Client: The target is the small subunit of dioxin dioxygenase from Sphingomonadaceae: MSSQVKTTDDRLRIQWEVEQFLYEEAALLAERRFEDWYALIAEDIHYAVPAREVRILKDIDKQFLPLSKGAHFEDNYKSLGMRVKKLSDHRTWVENPPMYQRTAVTNVRVRETDVAGEYEAYSNIAFTRSRLEKVYPPLIGYRHDLVRRSDGPLGFRLARRTVYLDHAVLPGSGISTFL

The starting minibinder is: SIAERLESAVLAGDEDGMIDAQRAYDRAAESPYEGADMAINQALRIGNKSDDPQVDRNVERALDLVDPVLPEALQ

This is the structural model for those sequences.
Amino acid sequence: MSSQVKTTDDRLRIQWEVEQFLYEEAALLAERRFEDWYALIAEDIHYAVPAREVRILKDIDKQFLPLSKGAHFEDNYKSLGMRVKKLSDHRTWVENPPMYQRTAVTNVRVRETDVAGEYEAYSNIAFTRSRLEKVYPPLIGYRHDLVRRSDGPLGFRLARRTVYLDHAVLPGSGISTFL
Amino acid sequence: SIAERLESAVLAGDEDGMIDAQRAYDRAAESPYEGADMAINQALRIGNKSDDPQVDRNVERALDLVDPVLPEALQ
């Protein structure tokens, strides 16, 4: 990826701003403020959690399947909105009692793109869930994001997220599993 | 498969087919939460692959029809 080199101060400021966006986003999701979270989503978003197969090292570049072969999740602006709407509907028992969740976001690495105001962000995640008395094993992996400067509430919108989990099986996924 | 049955029902706007597919997911699942989640996730995948507003309405209808059975212990 080709990008124009910025000064050290500029890179530090961009790094801090993108980190704050990702941390505030994670807080909204943990607080179940899904409509506030949806306001951070760009209308052209592509969101995906591709499926993973166990591979030997010779074939490790094939461990993540094409999305056409199946994904744990694949969403766009419309389908994310439908998830949020379903979660807000008091007439149903979907995720009632709720699944509580929290993502720890770490190791954020920000890269510029050829498009001004758009940045790639890589982050590691540890995502925890519990429902009733059950606590699920955490989901561990990393994300490749595209974030875009915006007039919106946190100064950015999420325009792409691909989540690469260290797990081949995603047990107990709910509709509110926003990684 | 159940996923193909739900897809056919959603594309056709077949509400009885949507209900039947959800019942099939419920029988295959270990809990009522899991069955409803599987049906909802599949309906959203169908909608994501289409630009047809009628499919969007059918997906929203499917989401309205899919609801987990609340266990009696929680009522």

Consultant: All structures and binding effects here are computational predictions, not experimental measurements.

Client: Is the binder's V59I mutant predicted to bind more strongly or more weakly than the start?

Consultant: Neither, it is about on par. Valine and isoleucine both rest against target M82 from helix 4, and the extra methyl group brings no evident benefit, even with a new salt bridge from binder E60 to target K85. The start remains the working design.

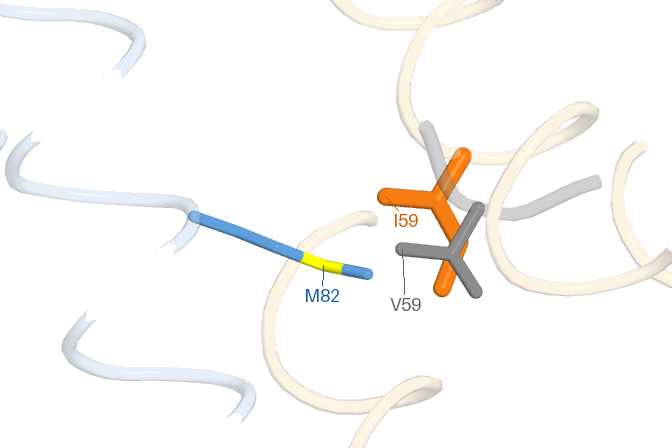
V59I beside target M82, with the old side chain gray, the new one orange and target residues blue. Only one of the repeated predictions is pictured each time, with dashes for its possible hydrogen bonds; only those that persist from model to model count as bonds in the text.

Client: Does N48V leave binding unchanged?

Consultant: No, predicted binding goes up. In helix 3, N48 hydrogen-bonds to target N76 and the backbone of E74, and lies against D75. Valine only grazes these, and binder R45 loses its hydrogen bond to the target's H72 backbone. The contacts don't explain the gain, though asparagine's bonds may not repay the cost of shedding water. N48V joins the working design.

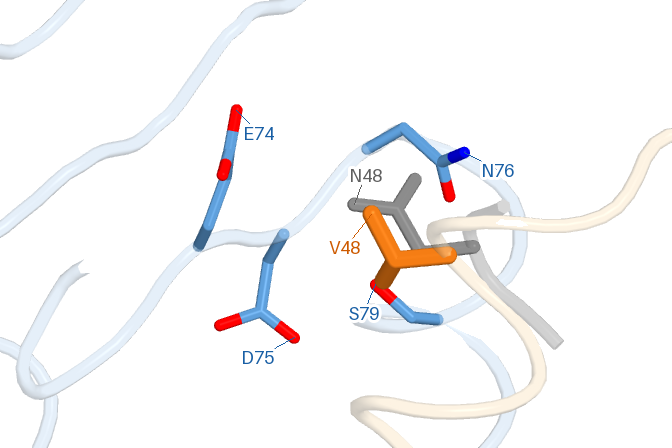
N48V with target E74, D75, N76 and S79.

Client: Will Y33M let the binder engage the target more strongly?

Consultant: No, about as strongly, by prediction. The helix 3 tyrosine lies against target W93, V94 and R131, which methionine only brushes. New hydrogen bonds, from binder N41 to target S173 and binder D67 to the target's W93 backbone, may compensate. The working design stays as it is.

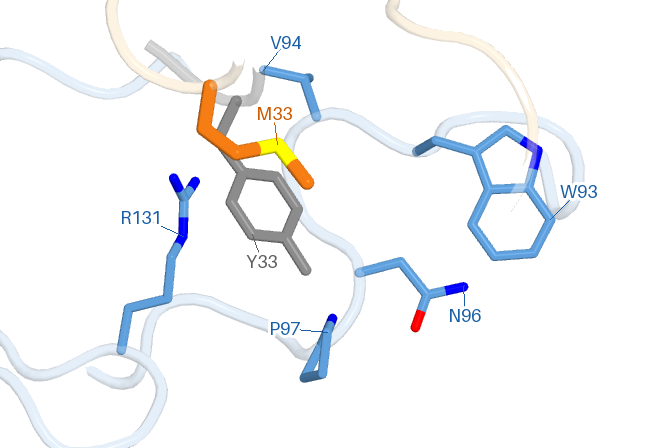
Y33M with target W93, V94, N96, P97 and R131.

Client: Is the Y33V mutant a stronger or weaker binder than the working design?

Consultant: Neither, its computed binding is similar. The short valine hardly reaches target V94 and R131, which suggests that the ring's packing adds little net benefit. This mutation is not carried forward.

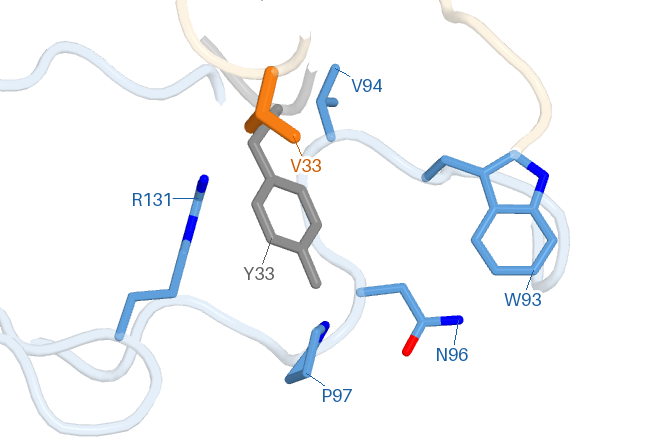
Y33V with target W93, V94, N96, P97 and R131.

Client: Does E7D leave binding unchanged?

Consultant: Yes, essentially unchanged in the prediction. This position is in helix 1, where neither glutamate nor the shorter aspartate keeps up any contact with the target, and the charge is the same. The working design retains E7.

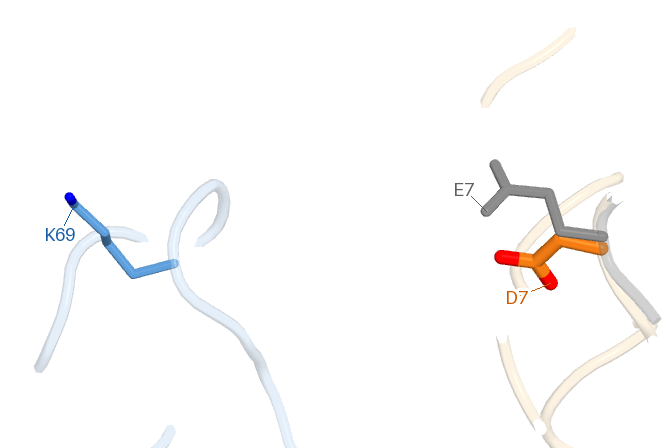
E7D with target K69.

Client: Will D37M give the binder a firmer hold?

Consultant: No, a weaker one is expected. From helix 3, D37 fits against target S173 and G174 and hydrogen-bonds to the G174 backbone. Methionine lies against target W93 and S176 instead, the binder shifts, and its I40 leaves target I175. Aspartate seems to position the helix, which may outweigh sitting near the target's negatively charged E95. D37 stays.

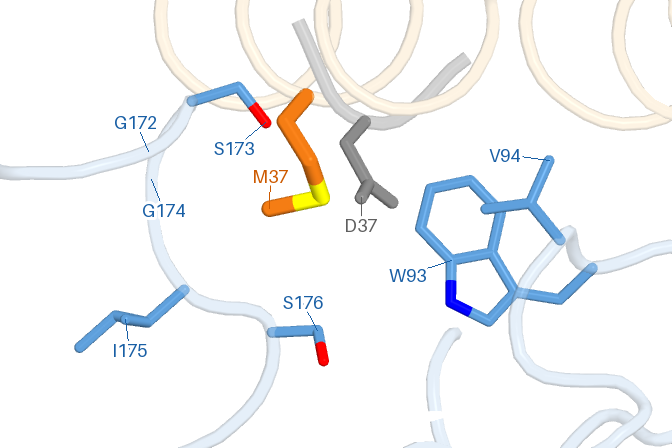
D37M with target W93, V94 and the stretch from G172 to S176.

Client: Is the L44M mutant stronger or weaker than the working design?

Consultant: Weaker, as modelled. L44 in helix 3 nestles against M82 and R83 on a target helix. Methionine keeps both and adds target S79, while binder Y33 loses touch with target W93. Branched leucine may fit better than a longer, more flexible chain, so reaching further need not help. Leucine is retained.

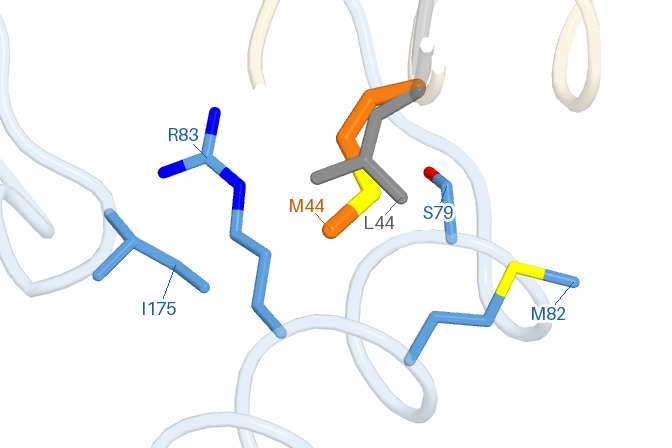
L44M with target S79, M82, R83 and I175.

Client: Does V66E leave binding as it is?

Consultant: Yes, predicted binding is about the same. In helix 4, valine just skims target K86 and glutamate just skims target W93. The new charge forms no salt bridge, and the position looks peripheral. The working design keeps V66.

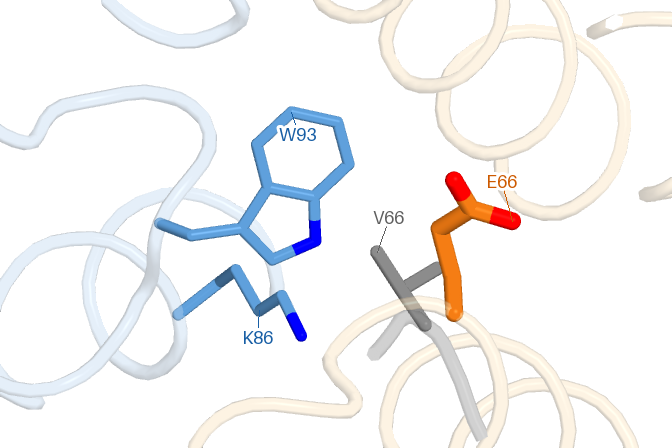
V66E with target K86 and W93.

Client: Will P71A let the binder engage more strongly?

Consultant: Yes, more strongly, according to the prediction. Proline and alanine both sit against target W93, but binder D67 now hydrogen-bonds to the W93 backbone and binder L70 meets target V94. Binder R45 regains its bond to target H72, while Y33 comes away from W93. Proline lacks the backbone hydrogen that helices use for bonding, so alanine plausibly lets helix 4 settle better against this target loop. P71A joins N48V in the working design.

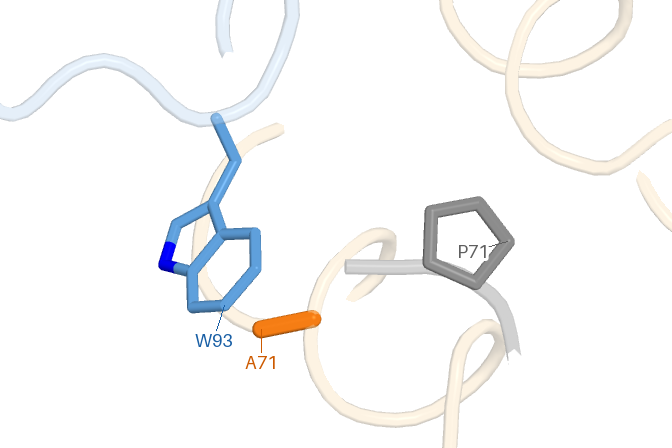
P71A beside target W93, with the old binder laid onto the new pose.

Client: Is the D56V mutant a stronger or weaker binder?

Consultant: It is predicted to be weaker. D56 in helix 4 forms a salt bridge with target K78 and also touches target M82. Valine still meets K78 but cannot pair with its charge, which probably explains the loss. Hydrogen bonds from binder Y33 and R45 to the target backbone disappear too. D56 is kept.

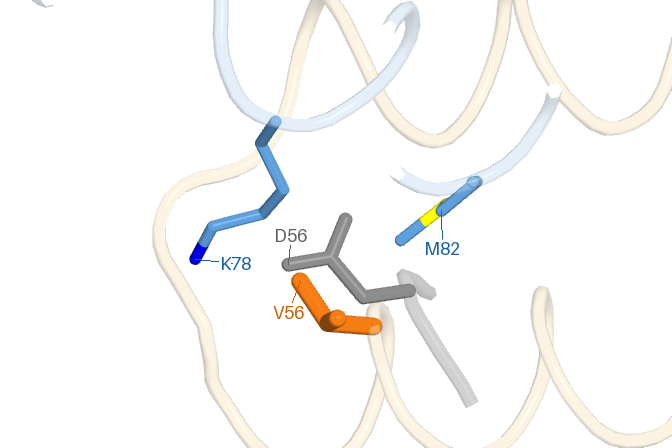
D56V with target K78 and M82.

Client: Does L44Y leave binding unchanged?

Consultant: No, computed binding drops sharply. Leucine fits against target S79, M82 and R83, whereas the tyrosine mutant cannot be placed reliably on the target, so its contacts are unknown. The ring may be too bulky, and together with L44M this suggests a spot that is particular about shape. L44 remains.

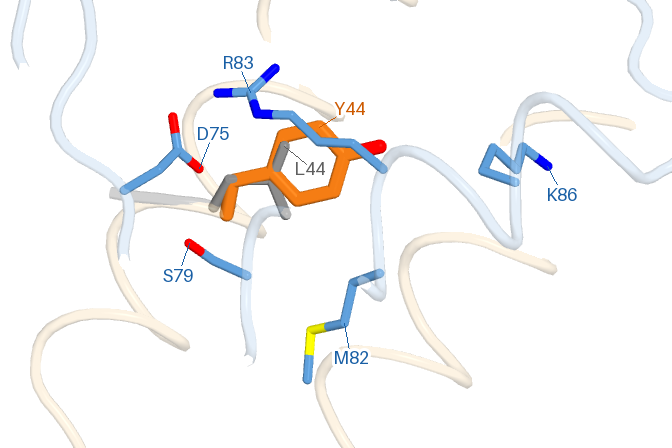
L44Y with target D75, S79, M82, R83 and K86.

Client: With P71A now in place, will Y33M let the binder engage more strongly?

Consultant: Yes, far more strongly in the prediction. Here tyrosine hydrogen-bonds to the target's N96 backbone and leans on R131, while methionine makes only glancing contact with target W93, N96, P97 and R131. Binder D37 and D67 also come close to like charges, target E95 and D89 respectively. None of that explains the gain. The same mutation is neutral without P71A, so its effect appears to depend on the background. Y33M enters the working design.

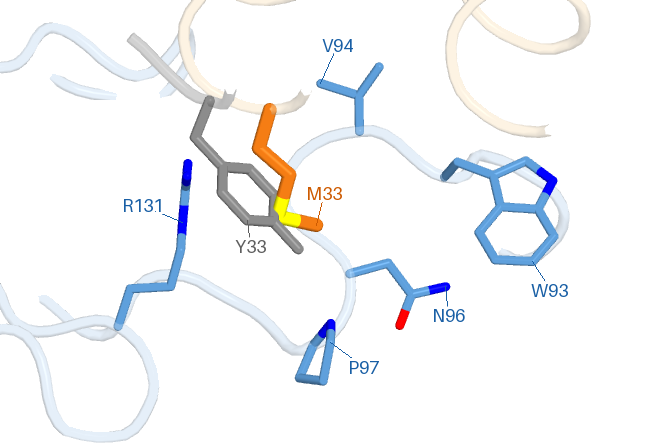
Y33M in the binder carrying P71A, with target W93, V94, N96, P97 and R131.

Client: Is the S50E mutant stronger or weaker than that design?

Consultant: Weaker binding is expected. S50, in the loop between helices 3 and 4, hydrogen-bonds through its backbone to target K78. Glutamate has no lasting target contact, although its charge could in principle attract lysine. Serine may support a loop shape that presents the backbone to K78. It stays.

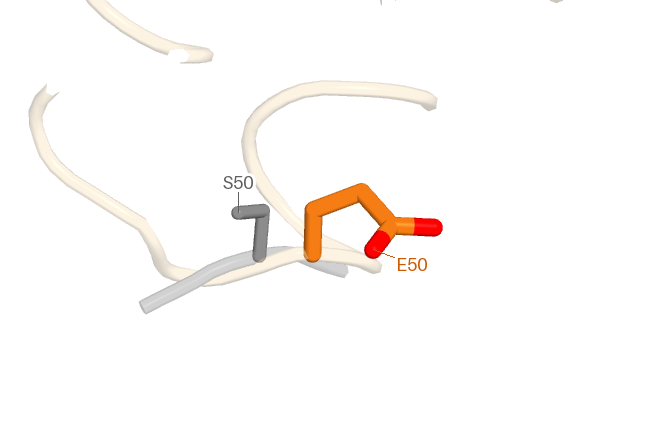
S50E, with no target residue close enough to be drawn.

Client: Does D64E leave binding unchanged?

Consultant: No, predicted binding falls a long way. At this helix 4 position, both aspartate and glutamate only graze target K86, so the contacts don't account for it. Preserving charge does not make a mutation safe, even when it adds just one methylene group. The working design keeps D64.

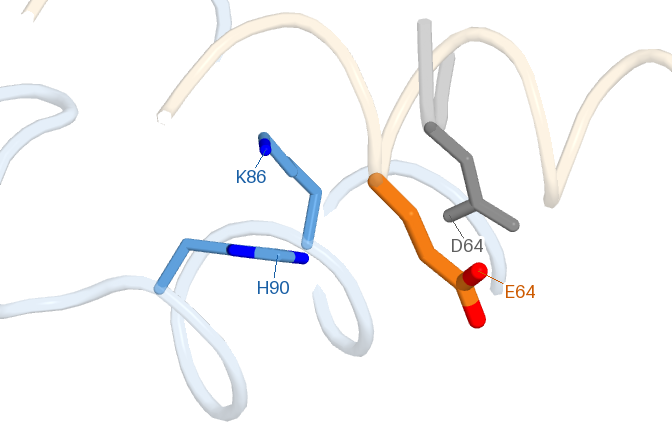
D64E with target K86 and H90.

Client: Will D67S let the binder hold the target more strongly?

Consultant: No, far less strongly, as modelled. From helix 4, D67 forms a salt bridge with target K86, hydrogen-bonds to T92 and the W93 backbone, and fits closely against those two loop residues. Serine merely brushes target R91 and T92. Binder D37 also loses a salt bridge to target R131, and binder L74 parts from W93. The carboxylate appears to anchor this region despite the nearby target D89, in a way that short, neutral serine cannot. D67 is retained.

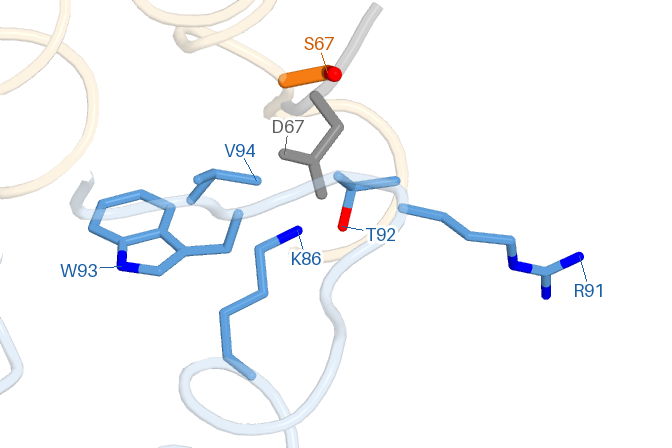
D67S with target K86, R91, T92, W93 and V94.

Client: Which design comes out best overall?

Consultant: The one carrying N48V, P71A and Y33M. It is predicted to bind far better than the start, and its interface is modelled with confidence. Its sequence is: SIAERLESAVLAGDEDGMIDAQRAYDRAAESPMEGADMAINQALRIGVKSDDPQVDRNVERALDLVDPVLAEALQ

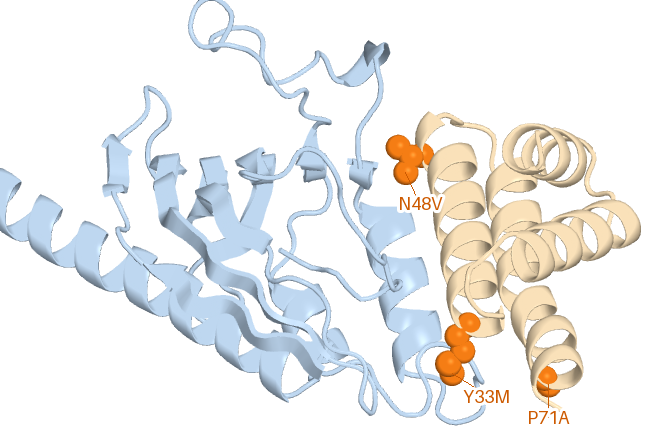
The whole final complex, with the target pale blue, the binder pale orange and side chains that differ from the start as orange spheres.

Client: What does this target want from a binder?

Consultant: The predictions favor an interface carried by binder helices 3 and 4, with well-placed aspartates: D37 by target G174 and R131, D56 paired with target K78, and D67 engaging target K86, T92 and W93. They also favor leucine at binder position 44, against target S79, M82 and R83. Binder I40, L70 and L74 add nonpolar packing around target W93, V94 and I175, and binder N41 and R45 add hydrogen bonds, though no mutant tests these directly.

Elsewhere in the binder, the predictions prefer valine to asparagine at 48, alanine to proline at 71 and, with that alanine present, methionine at 33. They favor keeping S50 and D64, while the mutations tried at 7, 59 and 66 make little difference. They count against neutral replacements for the anchoring aspartates, longer or bulkier side chains at 44, and glutamate at 50 or 64.